# Side-chain replacements in a minibinder against a gamma-glutamylcyclotransferase family protein

The site on this *Paenisporosarcina* gamma-glutamylcyclotransferase family protein poses a mixed chemical problem. Its strands and loops place methionine, leucine and valine among polar side chains and glycines, so a binder must cover nonpolar patches while accommodating the hydrogen-bonding groups between them. All structures and binding effects described here come from modeling, and none has been tested experimentally.

Target sequence: MNLFVYGTLLRGESNHHVMDGATLLYTGGMLQAKMYDTGKGYPAIELSMGSTIVGDIYEIPDHMWLNLDDLEGYTGNPTTDLYSREFVKVQTLDGLVEAVVYTVCDESMKLYEIPSGDWTNYRQSK

Starting binder sequence: SEEEKEKREEKREKYDHTARRIKLLQLMIAEYEKGGGSEEDKKIIEEFKAEAQELQAIVKELEQ

A model of the two together, with the target as the first chain:
């Protein structure tokens, strides 16, 4: 199952080591979403037409999903979860690629919109 | 020096990242243009074109 990553799991970001064992399929895929700074050193996104974000696509072995869900605060309970899981189609140079993405569940995480949708560039420019 | 080599690699990576993003926007625009031409779709296309134009300016700066 594929994962689209856009924040701290990206290469050069603080949690990238969590991706050890996954296979990078695509660099720089594009998803229609709005990106927010949570004010806690990581982003969140909300699926939205007309806005774009960039990220990478990994193939994730089945055994890695528990650690990813734990990192993202996902349990399947929308009352207590930080992020939700969504199935999306990501635009790549080779066409649309199906992936999972973690989206905002806790509305308090939508502190400031990042218009570029590019977390690494935004973080380096602060 | 190694510092100069690293700066050239960072510039190349920024160029490749930006150029790819432009191509992806152009692909998304083409898909929207195949649709029924709703006013909502036209607004989305114009937003993507504006973003691509800004990115093209960045690429031009990096080519210097």
């Amino acid at each position: 199952m594929n994962l689209f990553v856009y924040g701290t799991l990206l290469r050069g970001e603080s949690n990238h080591h969590v991706m050890d064992g996954a296979t990078l399929l695509y660099t720089g895929g594009m998803l229609q979403a709005k990106m927010y700074d949570t004010g806690k050193g990581y982003p969140a996104i909300e699926l939205s037409m007309g806005s774009t974000i960039v990220g990478d696509i990994y193939e994730i072995p089945d055994h890695m999903w528990l650690n990813l869900d734990d990192l993202e605060g996902y349990t399947g309970n929308p009352t207590t979860d930080l992020y939700s899981r969504e199935f999306v189609k990501v635009q790549t140079l080779d066409g649309l690629v199906e992936a999972v993405v973690y989206t905002v569940c806790d509305e308090s995480m939508k502190l400031y919109e990042i218009p570029s949708g590019d977390w690494t560039n935004y973080r380096q420019s602060k | 020096s190694e510092e100069e080599k690293e700066k050239r690699e960072e510039k190349r990576e920024k160029y490749d990242h930006t150029a790819r993003r432009i191509k992806l926007l152009q692909l998304m625009i083409a898909e929207y243009e195949k649709g029924g031409g709703s006013e909502e779709d036209k607004k989305i296309i114009e937003e993507f074109k504006a973003e691509a134009q800004e990115l093209q300016a960045i690429v031009k700066e990096l080519e210097q």

The 64-residue binder presents two helices. The first runs across target Met30, Val54 and Leu93, and the second lies beside target Met49, Gly50 and Thr52. Each mutant is compared with the parent sequence, the best design at that point. Residues belong to the binder unless marked as the target's.

## 1. Positions 47 and 56

With Glu47→Ser and Gln56→Glu, predicted binding is stronger. On the second helix, Glu47 only grazes target Gly50, whereas serine hydrogen-bonds to its backbone. A short hydroxyl side chain plausibly suits the close approach that glycine allows. Position 56 makes no lasting contact, so serine is the likelier cause, although it is not tested alone. This mutant becomes the parent sequence.

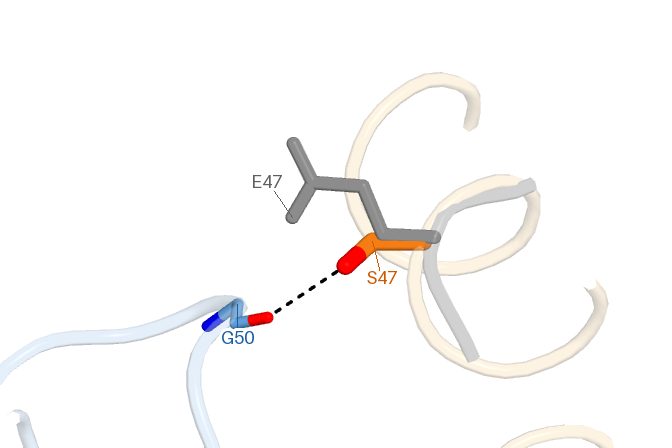
Glu47→Ser beside target Gly50, with the old side chain gray, the new one orange and target residues blue. Throughout, dashed lines are the polar contacts of just the one model drawn; some don't hold up in repeat predictions, and the text doesn't count them.

## 2. Positions 31 and 51

The pair Glu31→Asp and Glu51→Gln is predicted to be beneficial. Gln51 keeps the glutamate's hydrogen bond to target Thr52 and adds one to the backbone of target Gly50, perhaps because an amide can donate as well as accept. Asp31 brushes target Gln91, where Glu31 had no regular partner. Both replacements are retained.

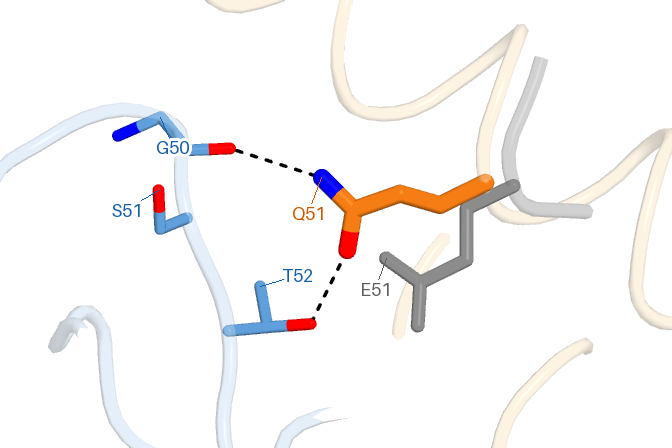
Glu51→Gln with target Gly50, Ser51 and Thr52.

## 3. Positions 20 and 51

Arg20→Tyr with Gln51→Tyr gives weaker predicted binding. Tyr20 lies against target Gly28 and Leu93 as arginine did, but Tyr51 gives up both hydrogen bonds and only skims target Thr52 and Ser116. His17 also loses target Val54 and Asp118. These losses probably outweigh a new packing contact between Tyr32 and target Gln32. The parent sequence stands.

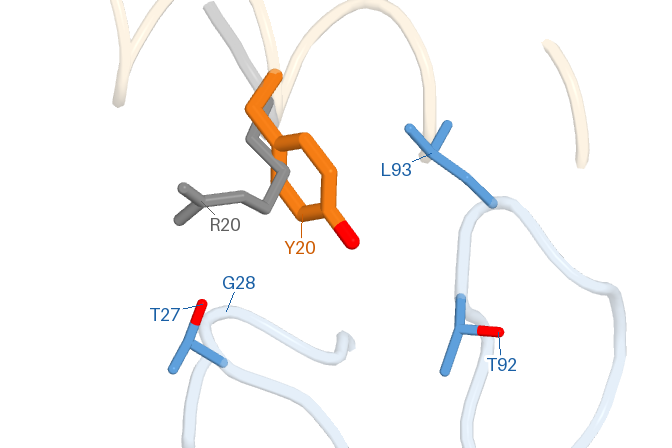
Arg20→Tyr with target Thr27, Gly28, Thr92 and Leu93.

## 4. Positions 2, 3, 25 and 53

Together, Glu2→Leu, Glu3→Ser, Leu25→Phe and Gln53→Ala strengthen predicted binding. Only position 25, on the first helix, touches the target: leucine rests against target Met30, and the larger ring also reaches target Thr52. Arg21 gains a hydrogen bond to that threonine's backbone, while Met28 loses target Met30. Broader nonpolar coverage may explain the gain, though no replacement is isolated. All four enter the parent sequence.

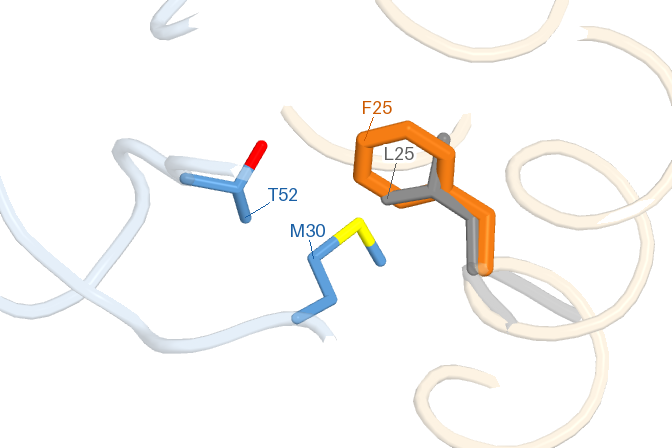
Leu25→Phe with target Met30 and Thr52.

## 5. Positions 10 and 46

Glu10→Leu and Glu46→Ala are predicted to be neutral. Neither helical position engages the target before or after, which fits the indifference to losing these charges. Neither replacement is kept.

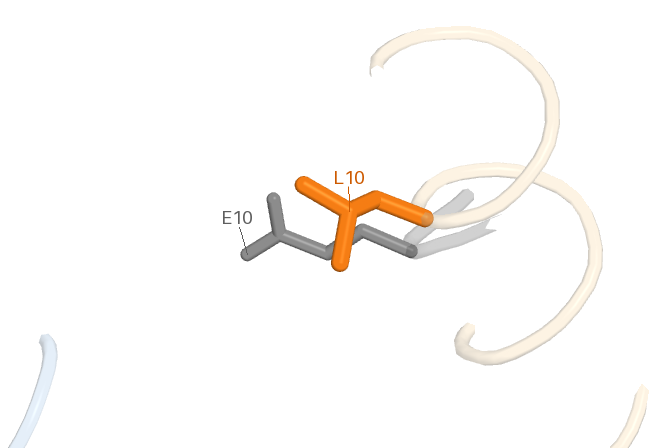
Glu10→Leu, with no target residue near enough to draw.

## 6. Positions 10 and 13

Glu10→Leu with Glu13→Arg leaves predicted binding essentially unchanged. Both sit early in the first helix without a stable target partner, even after the charge reversal. The parent sequence remains.

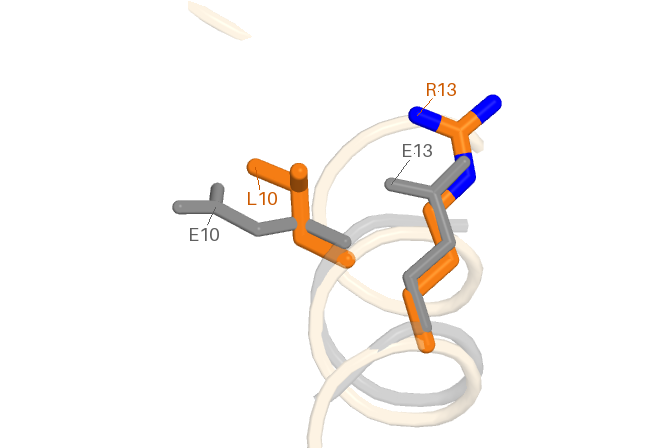
Glu10→Leu and Glu13→Arg, with no target residue in range.

## 7. Positions 20, 27, 28 and 31

Combining Arg20→Lys, Leu27→His, Met28→Ile and Asp31→Gln is predicted to be strongly deleterious. The binder can no longer be placed reliably, so its new contacts are unknown. In the parent sequence, Arg20 and Leu27 flank target Leu93, and Met28 lies against target Gln32 and Gln91. A polar histidine or a branched isoleucine could disturb this packing, but the cause is unresolved. The mutant is discarded.

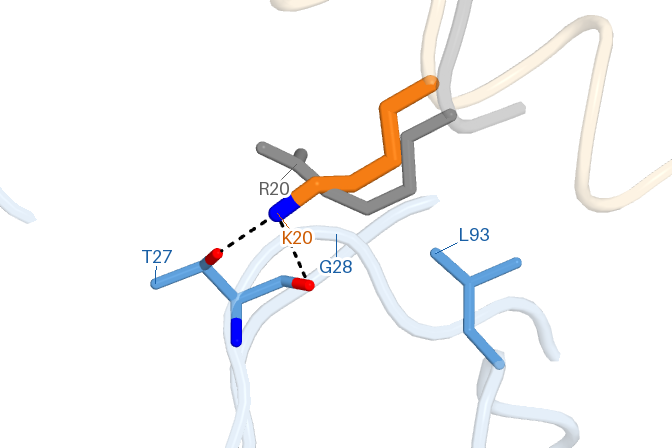
Arg20→Lys with target Thr27, Gly28 and Leu93.

## 8. Positions 21 and 48

Predicted binding is much weaker with Arg21→Leu and Phe48→His, and no dependable binding geometry emerges. Arg21 normally covers target Met30 and Val54 while hydrogen-bonding to target Thr52 and Ser116, bonds a leucine side chain cannot make. Histidine is smaller and more polar than Phe48, which spans target Gln32, Gly50 and Thr52. Either loss could be responsible, and neither replacement is adopted.

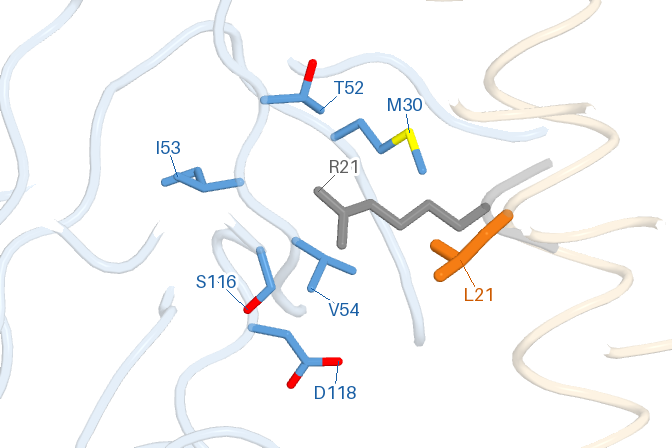
Arg21→Leu with target Met30, Thr52, Ile53, Val54, Ser116 and Asp118.

## 9. Positions 17 and 47

His17→Thr and Ser47→Tyr weaken predicted binding. The shorter Thr17 loses histidine's contact with target Val54 and its hydrogen bond to target Asp118. Tyr47 trades a backbone hydrogen bond for packing against target Gly50 and Ser51. Arg21 forms a salt bridge with target Asp118 but loses its bonds to target Thr52, apparently insufficient compensation. The parent sequence is retained.

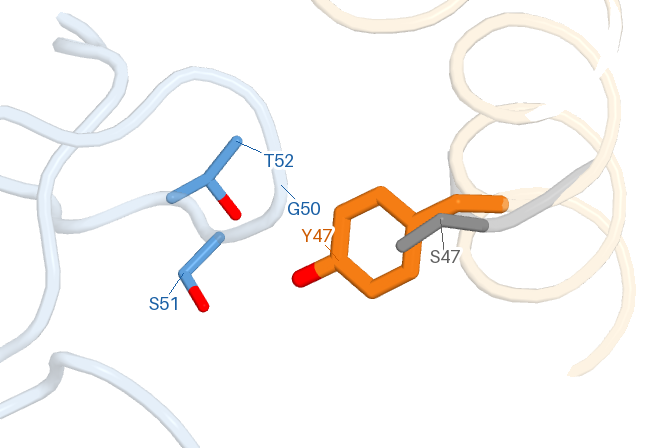
Ser47→Tyr with target Gly50, Ser51 and Thr52.

## 10. Positions 20, 25, 31 and 44

For Arg20→Gln, Phe25→Gly, Asp31→Leu and Ile44→Ala, predicted binding is far weaker, and the modeled arrangement is uncertain. Glycine removes the ring covering target Met30 and tends to destabilize helices, while alanine shortens the side chain meeting target Met49 and Gly50. Lost packing on both helices is a plausible explanation. The set is dropped.

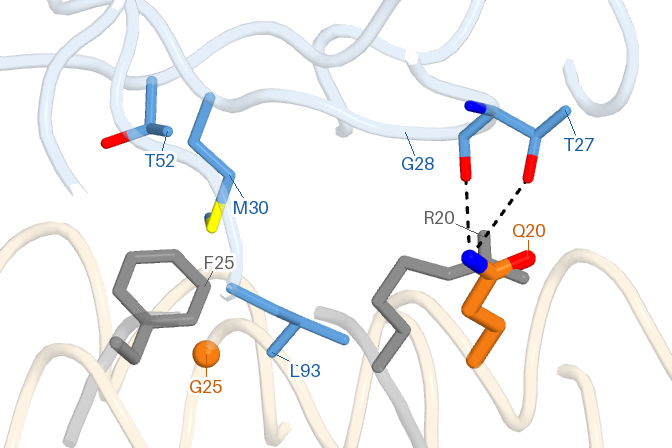
Arg20→Gln and Phe25→Gly with target Thr27, Gly28, Met30, Thr52 and Leu93.

## 11. Positions 18 and 26

Thr18→Ser with Gln26→Glu has no appreciable effect on predicted binding. Although both adjoin interface residues on the first helix, neither position contacts the target consistently in either form. The parent sequence is unchanged.

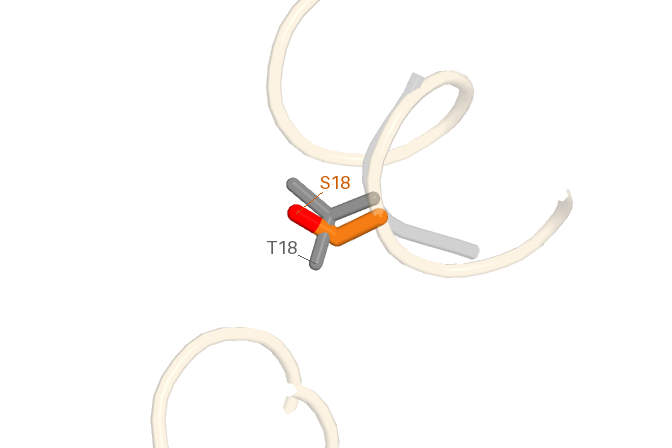
Thr18→Ser, with no target residue close enough to show.

## 12. Positions 20, 25, 44 and 48

The mutant carrying Arg20→Asn, Phe25→Trp, Ile44→Met and Phe48→Ile is predicted to bind much more weakly. Its placement is too doubtful to assign contacts. Asparagine may be too short to span target Thr27, Gly28 and Leu93, tryptophan may crowd target Met30, and isoleucine lacks the flat face of Phe48. These possibilities cannot be separated, and nothing is carried forward.

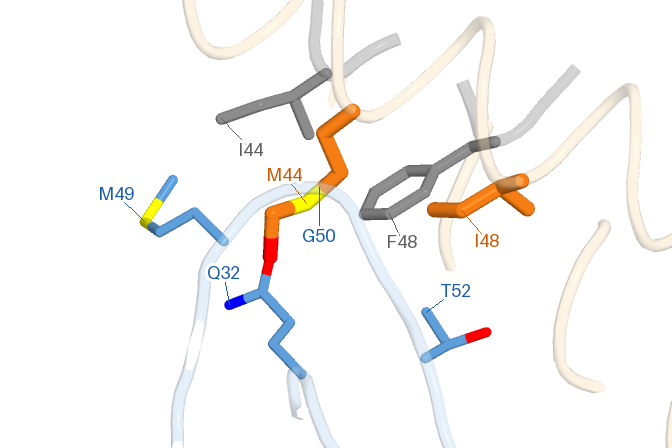
Ile44→Met and Phe48→Ile with target Gln32, Met49, Gly50 and Thr52.

## 13. Positions 46 and 50

The predicted effect of Glu46→Ala and Ala50→Lys is neutral. Old and new side chains at these second-helix positions lack persistent target contacts, so the shift in charge seems to matter little. The parent sequence stays.

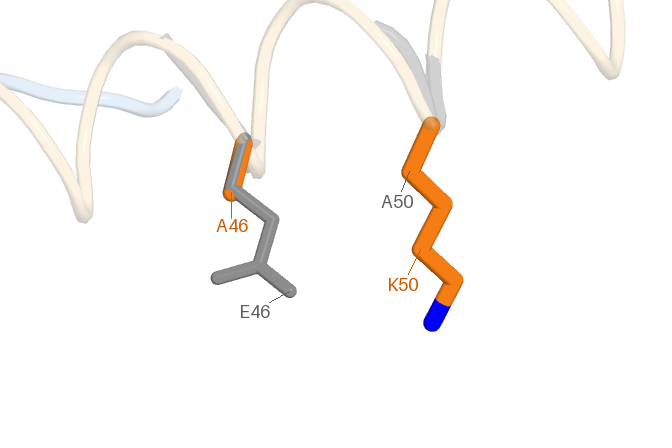
Glu46→Ala and Ala50→Lys, with no target residue nearby to draw.

## 14. Positions 32 and 44

Tyr32→Met with Ile44→Tyr is predicted to be highly deleterious. Tyr32 hydrogen-bonds to target Gln32 and rests against target Met49, whereas methionine only grazes them. Tyr44 still meets target Met49 and Gly50, but Ser47 and Gln51 lose their hydrogen bonds to the target, suggesting that the bulkier ring displaces the second helix. Both replacements are rejected.

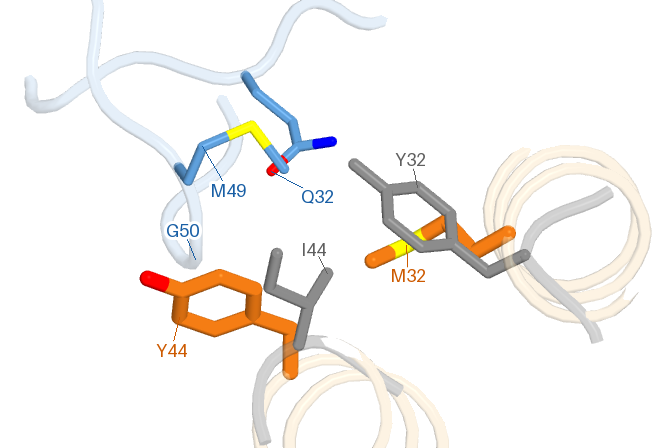
Ile44→Tyr and Tyr32→Met with target Gln32, Met49 and Gly50.

## 15. Positions 24 and 47

Weaker predicted binding follows Leu24→Ile and Ser47→Val. Leu24 nestles among target Gly29, Met30, Gln91, Thr92 and Leu93; isoleucine, branching nearer the backbone, misses the glycine. Val47 has no hydroxyl to bond with target Gly50, and Gln51 loses its bond there too. Arg21 again exchanges its bonds to target Thr52 for a salt bridge with target Asp118. The weakened polar network may account for the result, and the parent sequence stands.

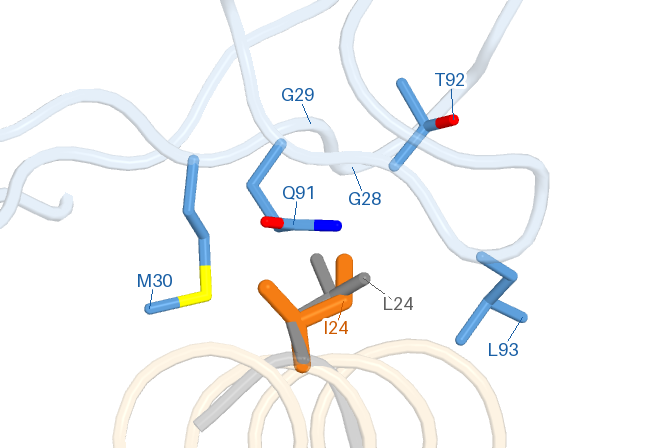
Leu24→Ile with target Gly28, Gly29, Met30, Gln91, Thr92 and Leu93.

## 16. Positions 28, 32, 44 and 48

Met28→Arg, Tyr32→Met, Ile44→Asn and Phe48→Leu sharply weaken predicted binding. Arg28 contacts target Met30 and hydrogen-bonds to target Gln32, but leaves target Gln91. Met32 and Leu48 make only glancing contacts where the rings fitted closely, and Asn44 keeps target Met49 but loses target Gly50. The new hydrogen bond apparently cannot offset the thinner packing. The mutant is set aside.

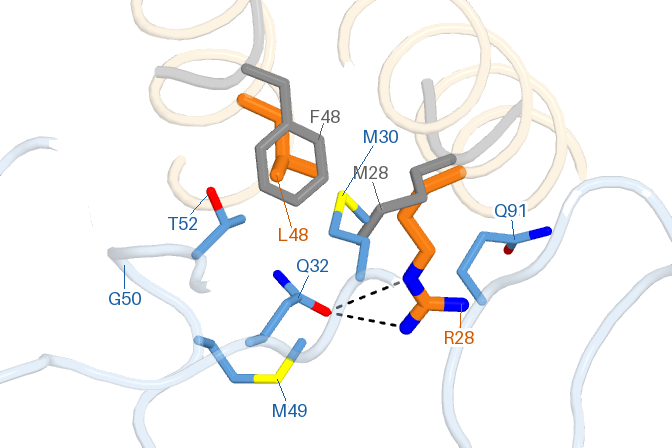
Met28→Arg and Phe48→Leu with target Met30, Gln32, Met49, Gly50, Thr52 and Gln91.

## 17. Positions 32 and 44

With Tyr32→Ile and Ile44→Tyr, predicted binding is far weaker. Ile32 makes no sustained contact. Tyr44 retains target Met49 and Gly50, but Ser47 loses its backbone hydrogen bond. Like mutant 14, this one both removes a ring at 32 and adds one at 44, so their effects remain entangled. It is not retained.

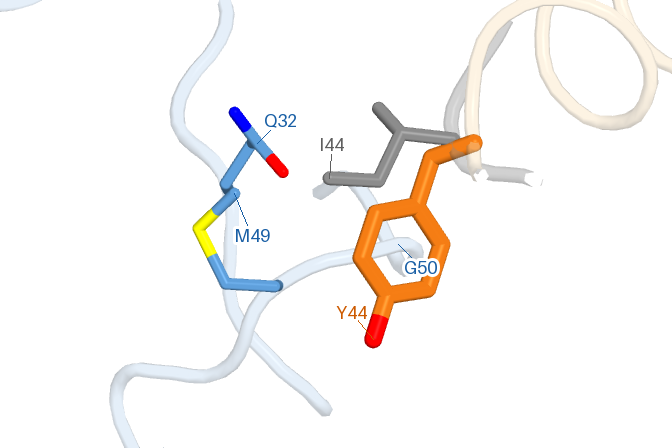
Ile44→Tyr with target Gln32, Met49 and Gly50.

## 18. Positions 27 and 32

Leu27→Ile and Tyr32→Phe are predicted to be neutral together. Ile27 lightly touches target Gln91, Thr92 and Leu93 in place of leucine's firmer contact with the last. Phe32 loses the hydrogen bond to target Gln32 but still covers target Met49, suggesting that the ring matters more than the hydroxyl. The parent sequence is kept.

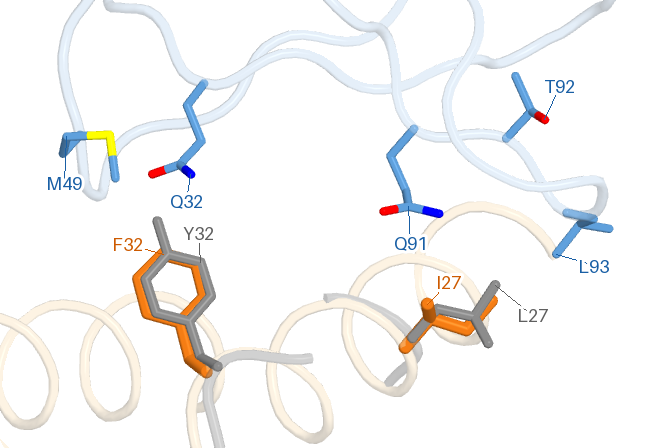
Leu27→Ile and Tyr32→Phe with target Gln32, Met49, Gln91, Thr92 and Leu93.

## The resulting design

Mutant 4 is the best overall, with a confidently modeled interface and much stronger predicted binding than the starting binder. It carries Glu2→Leu, Glu3→Ser, Leu25→Phe, Glu31→Asp, Glu47→Ser, Glu51→Gln, Gln53→Ala and Gln56→Glu.

Final binder sequence: SLSEKEKREEKREKYDHTARRIKLFQLMIADYEKGGGSEEDKKIIESFKAQAAELEAIVKELEQ

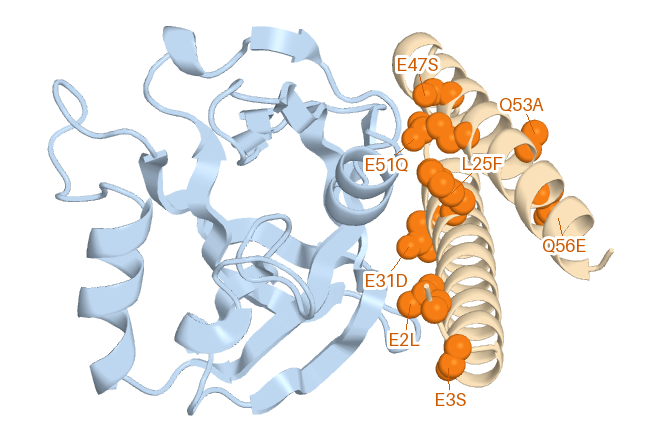
The final complex, with the target pale blue, the binder pale orange and side chains differing from the start as orange spheres.

## What the target asks of a binder

Every mutant combines replacements, so individual preferences are inferences. The predictions favor a nonpolar center on the first helix, with Leu24 and Phe25 over target Met30, Met28 beside target Gln91, and Arg20, Lys23 and an aliphatic residue at 27 around target Leu93. They also favor an aromatic ring at 32 and Ile44 against target Met49, with Phe48 across target Gly50 and Thr52.

The preferred polar groups are His17 for target Asp118, Arg21 for target Thr52 and the Ser116 backbone, and a small hydroxyl at 47 and an amide at 51 for the target Gly50 backbone.

The predictions disfavor combinations that remove these hydrogen bonds, strip the rings from 25, 32 or 48, or place tyrosine at 44. Changes confined to noncontacting positions 10, 13, 18, 26, 46 and 50 offer no predicted benefit.